The binder covers a surface of dihydrofolate reductase from Candidatus Nanohaloarchaea made up of a short stretch of helix and the loops around it. Prolines, leucines and aromatic side chains give this patch a largely nonpolar character, with charged residues among them. The structures and binding outcomes described here are all computed, and none rests on a measurement of affinity.

The target sequence is: MKKIIIAAMDEENAIGKKGEIPWHYPEDLKHFKEKTTGHSVLMGRKTYLSLPEGFRPLPDRENIVLTRSNPNLDGSVKIVNSLDEAYESAENEKLFIAGGASVYEQTLNDADKMILTRVPGNHDGDTFFPEWNEENWELESRREEKELVFEEFTHKN

The starting design, an 88-residue minibinder, is: NEEEEEEELSKAEAQMLMEKLAELIDRLERRLEAARAAGSSKAEELEKMLREAKKLLMVFGLGFESSEEAKAMAKALLERFGDVDEDD

The two are predicted to dock like this:
């Protein structure tokens, strides 16, 4: 199973503001859907609950929610209490790690790949992608589309 | 295959609505900034429309392209903005 971090961040590495994504790029939403459809997606509780009510779980993907509590979540989702449980229970060849910040930080050393979207500008975010050591990662591809840059990194191990 | 053709048409419509919603969001942000600077009573309505547009864009982008409810909500919002814009 491949563990793949997928994230979008601005020039200050912000990934959110007040529990929301502060930009709106259809190309990034399409990119996320295309990469994750047919696979497993791991989200923290706050990230999962940030999806609009009535429009969760994400369709055509195994939704896995990492939480230490037993929340009353709508829909048919797989609830796990640890990363080991998430990794063991994921039913697909690829497990996409889709945030939030705490989940990104906890999974950085476990991930085989990172798929990052670079959003232009400073959006005054309050939640950030964790610092990571670029020496441990090899840039495999970089593609520009309109205002966005899509990057893929492979973990050097 | 008739099922595959209907699915492709539904995705094309959702993609068109996403593009229109993105344009609407840009217009709403500019209108909201202007309304706040002028102290206009329209600011609250514009802010509500902006939140709704952003929600719908996310709904379509995350894979609800076949949701007739989401499509209807998007079309209604686009019509509401057209009315608000013309009243200037």
């Amino acid at each position: 199973m491949k563990k793949i971090i997928i994230a979008a961040m601005d020039e200050e590495n912000a990934i959110g503001k007040k529990g929301e994504i502060p930009w709106h790029y259809p190309e990034d939403l399409k990119h996320f859907k295309e990469k994750t459809t047919g696979h497993s997606v791991l989200m923290g509780r706050k990230t999962y609950l940030s999806l609009p009510e009535g429009f969760r779980p994400l369709p055509d993907r195994e939704n896995i929610v990492l939480t230490r509590s037993n929340p009353n979540l709508d829909g048919s989702v797989k609830i796990v209490n640890s990363l080991d449980e998430a990794y063991e229970s994921a039913e697909n060849e690829k497990l996409f790690i889709a945030g939030g910040a705490s989940v990104y930080e906890q999974t950085l050393n476990d991930a085989d790949k990172m798929i990052l979207t670079r959003v232009p500008g400073n959006h005054d975010g309050d939640t950030f992608f964790p610092e990571w050591n670029e020496e441990n990662w090899e840039l495999e591809s970089r593609r520009e589309e309109k205002e966005l840059v899509f990057e893929e990194f492979t973990h050097k191990n | 295959n008739e099922e595959e053709e209907e699915e492709e048409l539904s995705k094309a419509e959702a993609q068109m609505l996403m593009e229109k919603l993105a344009e609407l969001i840009d217009r709403l942000e500019r209108r909201l900034e202007a309304a706040r600077a002028a102290g206009s009573s329209k600011a609250e309505e514009l802010e509500k429309m902006l939140r709704e547009a952003k929600k719908l864009l996310m709904v379509f982008g995350l894979g609800f392209e076949s949701s007739e409810e989401a499509k209807a909500m998007a079309k209604a919002l686009l019509e509401r903005f057209g009315d608000v814009d013309e009243d200037d």

In this design, the binder's first helix lies against the target's His24, Pro26 and Leu29. Its second helix also meets His24 and Leu29 and extends to Phe32, Pro52, Phe55, Leu58 and Arg61. The following loop reaches the target's Lys33, Phe55 and Pro59, and the third helix also touches Phe55. Each trial makes substitutions in the current lead, initially this design, and is compared with it.

The first trial combines L57K, F64W and E65V, and predicted target engagement falls far below that of the current lead. No reliable bound arrangement emerges, so only the old contacts can be read. The binder's Leu57 rests against the target's His24, Phe64 against Phe55 and Pro59, and Glu65 forms a salt bridge with Lys33. Putting a charge at a packing position and removing one from an ion pair could both be costly. The starting design is retained.

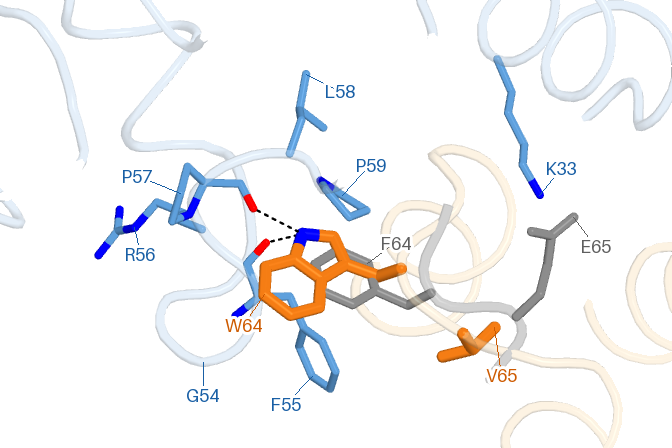
F64W and E65V near the target's Lys33, Phe55 and Pro59, with old side chains in gray, new ones in orange and target residues in blue. The close-ups each come from a single predicted structure, whose polar contacts are dashed; the text goes by what most predictions agree on, which may be fewer bonds.

Carrying F64W alone, the binder forms a stronger predicted interaction than the current lead. The new loop tryptophan keeps the contacts with the target's Phe55 and Pro59 and adds a hydrogen bond to the Phe55 backbone. An indole offers both a broad nonpolar face and an NH donor, which probably suits a loop that exposes rings and backbone together. F64W is carried forward, and the first trial's loss now points to its other substitutions.

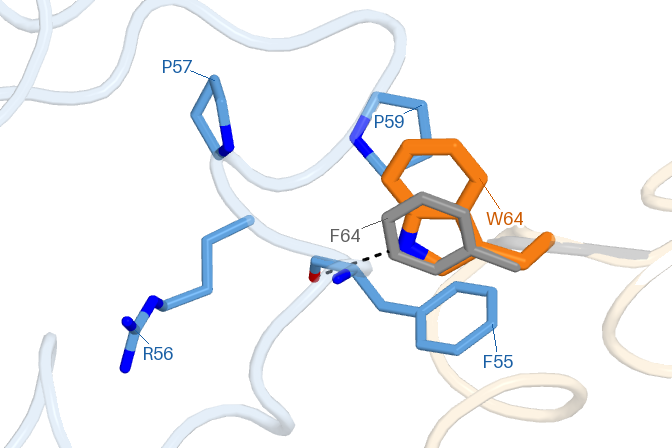
F64W beside the target's Phe55, Arg56, Pro57 and Pro59.

The set L57F, W64F and K75R underperforms the current lead by a wide margin in the prediction. The binder's Phe57, in the second helix, extends leucine's contacts with the target's His24 and Pro26 to Tyr25 and Leu29, but Phe64 gives up the backbone hydrogen bond. Position 75, in the third helix, makes no lasting contact with either side chain. Reversing the previous gain probably explains part of the loss, and the set is discarded.

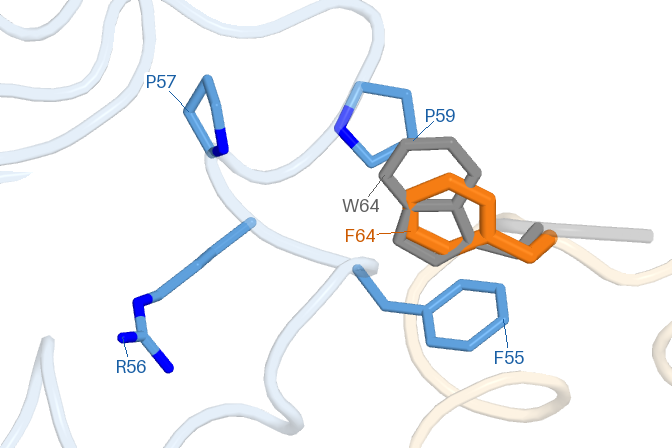
W64F beside the target's Phe55 and Pro59.

Following E29K, K55M and E65D, the binder is predicted to bind about as strongly as before. In its first helix, Lys29 forms a hydrogen bond with the target's His24, which glutamate only grazed. Met55 lies against the target's Pro52 as lysine did, and Asp65 preserves the salt bridge to Lys33. The contacts are largely conserved, the added bond brings no evident net benefit, and the current lead stands.

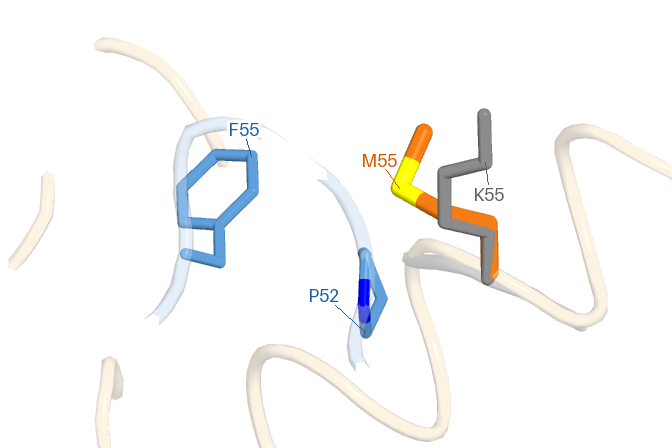
K55M beside the target's Pro52 and Phe55.

The A22V, W64L, M73F variant should bind far less tightly than the current lead. The binder's Val22 sits more firmly on the target's Pro26 than alanine did, but Leu64 retains only Phe55, losing the hydrogen bond and Pro59. In the binder's third helix, Phe73 lacks methionine's contact with Phe55, and Ala70 loses it too. Thinner coverage of this target ring plausibly outweighs small gains elsewhere, and the variant is dropped.

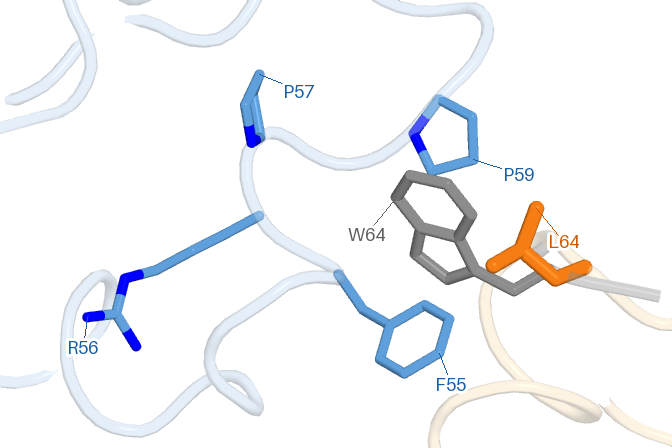
W64L beside the target's Phe55 and Pro59.

With L57Q, V59A and W64N, modelled engagement is greatly reduced relative to the current lead. The binder's Gln57 only brushes the target's His24, Pro26 and Leu29, while Ala59, in the second helix, keeps Phe55 but loses Pro52. Asn64 touches Phe55 without the hydrogen bond or the Pro59 contact. All three positions lose nonpolar surface, so the cost cannot be assigned to one, and none is kept.

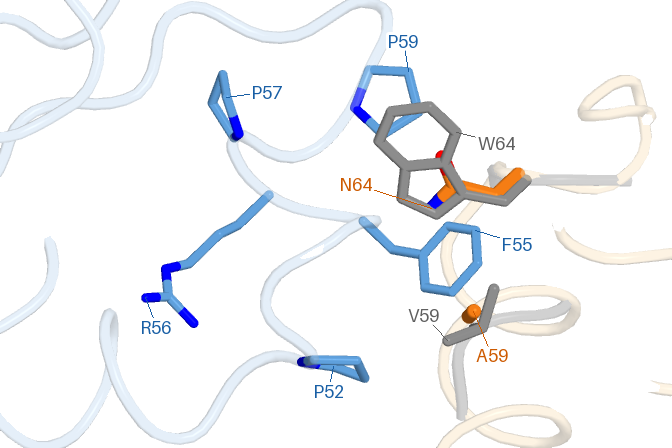
W64N and V59A near the target's Pro52, Phe55 and Pro59.

Carrying V59W, G63W and W64Y, the binder forms a much weaker predicted interaction, and no dependable placement on the target is found. In the current lead, Val59 fits against the target's Pro52 and Phe55, and the loop residue Gly63 skims Lys33, Pro59 and Arg61. Tryptophans may crowd these sites, and losing glycine may strain the loop. The effect of Tyr64 cannot be separated from theirs, and the current lead is unchanged.

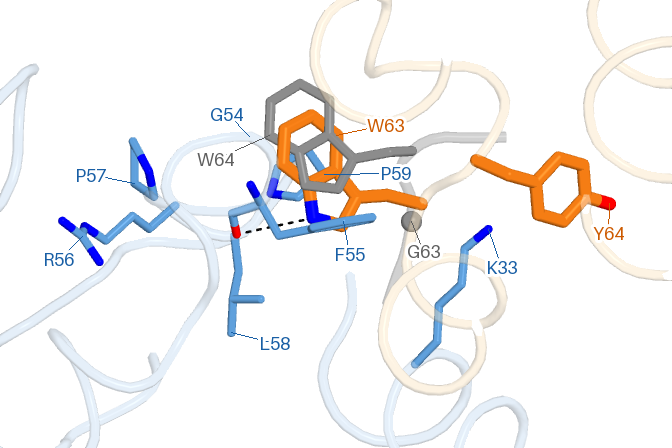
G63W and W64Y near the target's Lys33, Phe55 and Pro59.

The set I25T, L57F and M73L underperforms the current lead in predicted binding. The binder's Thr25, in the first helix, still meets the target's His24, and Phe57 again spans His24, Tyr25, Pro26 and Leu29. Leu73 loses the target's Phe55. Elsewhere the binder's Met18 and Met58 take over from Leu62 against Leu29, and Lys54 pairs with the target's Glu20. A wider spread of contacts evidently does not ensure a gain, and the set is rejected.

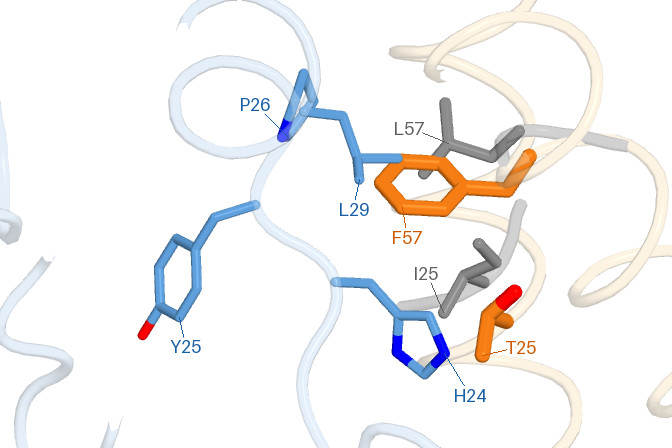
L57F and I25T beside the target's His24, Tyr25, Pro26 and Leu29.

Following L57Y, V59A and E65D, the binder is predicted to bind more strongly. Its Tyr57 keeps the target's His24 and Pro26, adds Leu29 and forms a hydrogen bond to the Tyr25 backbone. Ala59 retains Phe55 but not Pro52, and Asp65 maintains the Lys33 salt bridge. The binder's Lys54 pairs with Glu20, Glu19 reaches Pro26, and Met18 gains Leu29 as Leu62 leaves it. The tyrosine hydroxyl, which phenylalanine lacks, is an attractive explanation, although no variant isolates it. All three substitutions enter the current lead.

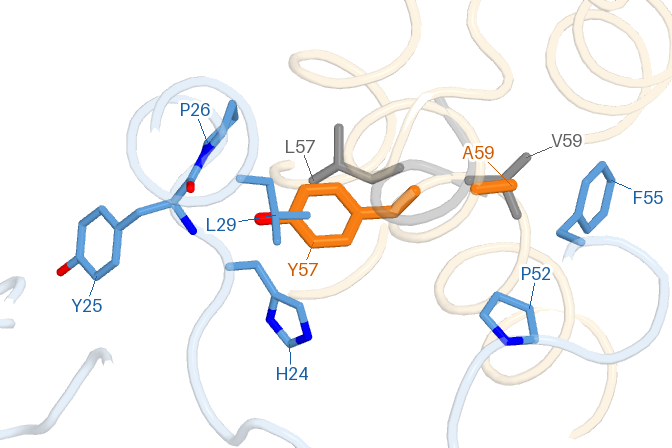
L57Y and V59A near the target's His24, Tyr25, Pro26, Leu29, Pro52 and Phe55.

The W64N variant should bind far less tightly than the current lead. The binder's Trp64 now covers the target's Phe55, Arg56 and Pro59 and bonds to the Phe55 backbone, whereas asparagine scarcely reaches Pro59. New contacts from the binder's Leu62 to Leu29 and from its Gly63 backbone to Lys33 do not compensate. A donor group apparently achieves little without the indole's reach and surface, so tryptophan stays.

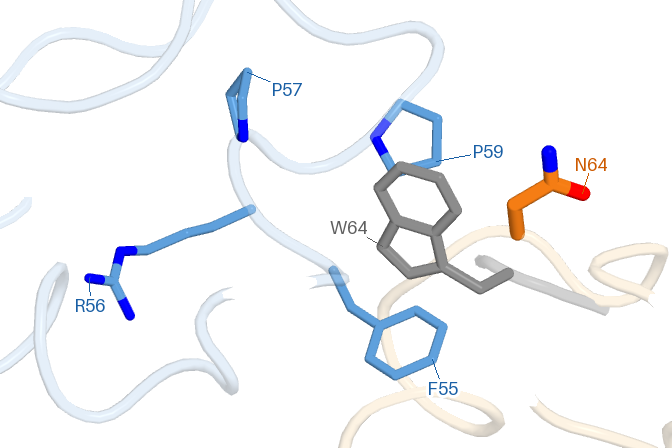
W64N beside the target's Phe55, Arg56 and Pro59.

When N1S, W64N and A72S are combined, predicted engagement is sharply reduced. The binder's positions 1 and 72, at the N terminus and in the third helix, have no persistent target contact before or after. Asn64 makes none either, and Ala70 leaves the target's Phe55. The binder's Glu19 gains a salt bridge with Lys146 but approaches the like charge of Glu27. W64N alone produces a similarly large loss, making it the likely cause, and the current lead is retained.

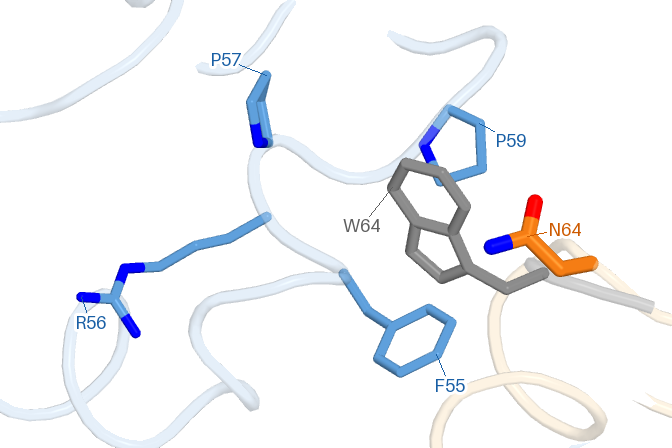
W64N near the target's Phe55, Arg56, Pro57 and Pro59.

Carrying Q15A, the binder forms a modelled interaction that roughly matches that of the current lead. Its Gln15, in the first helix, only grazes the target's Pro26 and Lys30, and alanine makes no lasting contact. This peripheral side chain seems to contribute little, and the substitution is not adopted.

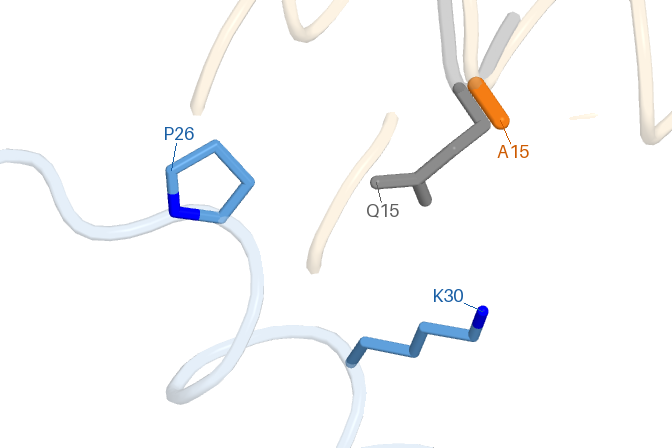
Q15A near the target's Pro26 and Lys30.

The set E19A, L62K and A70T falls far short of the current lead in the prediction and yields no trustworthy complex. Beforehand, the binder's Glu19 rests on the target's Pro26 and Ala70 on Phe55. Leu62, in the second helix, nestles against the target's Phe32 and Leu58 and makes a backbone hydrogen bond with Arg61. Placing lysine in this nonpolar site, close to an arginine, is the most plausible source of the loss, though it is not tested alone. The set is discarded.

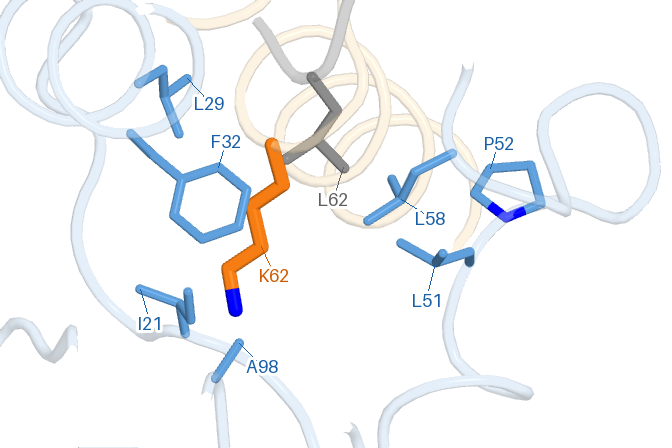
L62K among the target's Leu29, Phe32, Leu51 and Leu58.

Following D83E, the binder is expected to bind about as strongly as before. Neither acid at this third-helix position stays in contact with the target, consistent with little effect from a conservative change away from the interface. The current lead keeps Asp83.

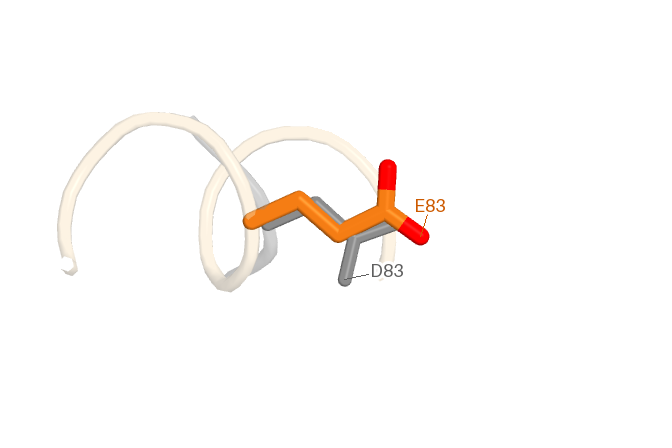
D83E, with no target residue close enough to be drawn.

The W64I variant should bind much less tightly than the current lead. Isoleucine still touches the target's Phe55 and Pro59 but loses Arg56 and the backbone hydrogen bond. The binder also loses the contacts of Asp65 with Lys33, Ala70 with Phe55 and Met58 with Leu29, while Ala22 gains His24 and Leu62 gains Leu29. Hydrophobicity alone appears insufficient, and the indole may also help position its neighbours. Trp64 is retained.

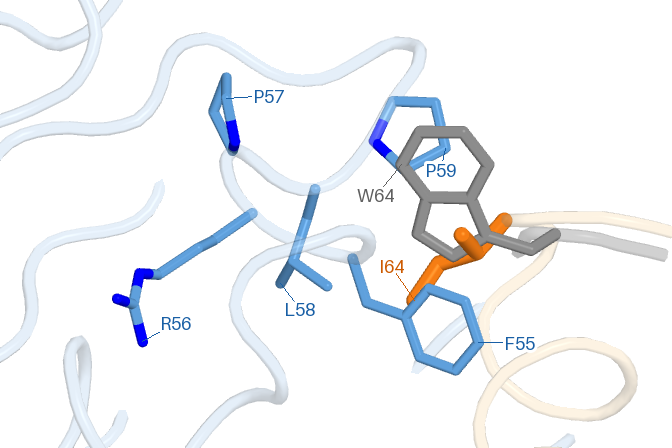
W64I beside the target's Phe55, Arg56 and Pro59.

With M18V, M58L and S67N, predicted engagement improves relative to the current lead. The binder's Val18, in the first helix, keeps the target's Pro26 but gives up Leu29. Its Leu58, in the second, holds Leu29 and Pro52 as methionine did. The loop residue Asn67 lightly touches Phe55, where serine made no lasting contact, and Tyr57 loses Pro26. These contacts do not explain the gain, although replacing flexible methionines with branched side chains may lower the cost of ordering the interface. All three are carried forward.

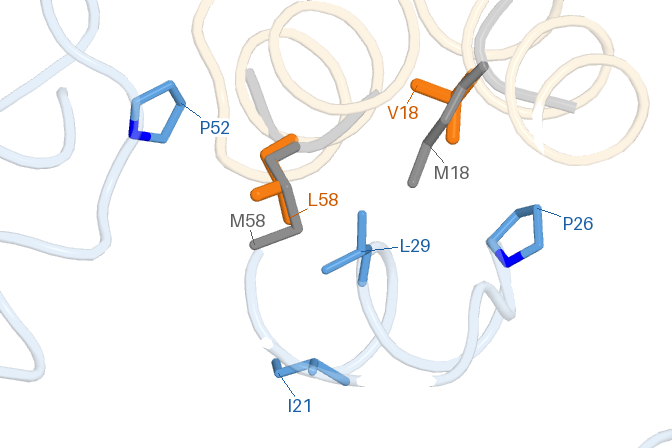
M58L and M18V near the target's Ile21, Pro26, Leu29 and Pro52.

This variant is the best design overall, with a confidently modelled interface and far stronger predicted binding than the starting design. It carries M18V, L57Y, M58L, V59A, F64W, E65D and S67N.

Its sequence is: NEEEEEEELSKAEAQMLVEKLAELIDRLERRLEAARAAGSSKAEELEKMLREAKKLYLAFGLGWDSNEEAKAMAKALLERFGDVDEDD

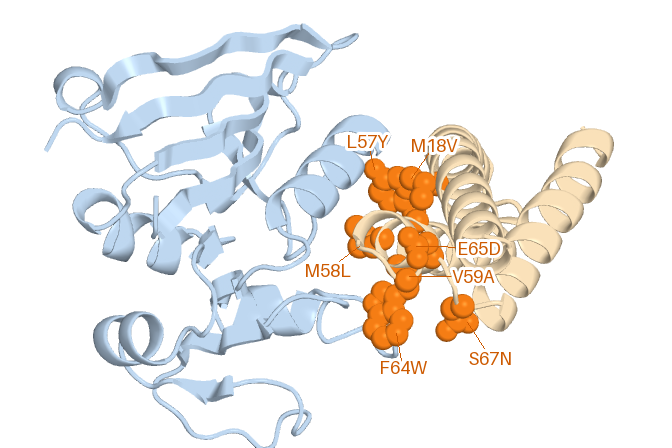
The final complex, with the target in pale blue, the binder in pale orange and side chains that differ from the start as orange spheres.

Against this target, the predictions favor aromatic side chains that both cover nonpolar surface and form hydrogen bonds to exposed backbone. The clearest case is tryptophan at binder position 64, lying over the target's Phe55, Arg56 and Pro59. Phenylalanine is less favorable there, and isoleucine and asparagine much less so. Tyrosine at binder position 57 appears to play a similar role at the target's His24, Tyr25 and Leu29, although its support comes from a combined change.

Around these anchors, the favored design places leucine at binder position 62 against the target's Phe32 and Leu58, and compact aliphatic residues at 18, 58, 59 and 70 against Pro26, Leu29, Pro52 and Phe55. An acid at binder position 65 pairs with the target's Lys33, and a lysine at 54 with Glu20. The predictions argue most firmly against replacing Trp64. More tentatively, because these changes come only in combinations, they disfavor lysine at binder positions 57 or 62, bulky rings at 59 and 63, and loss of the acid at 65.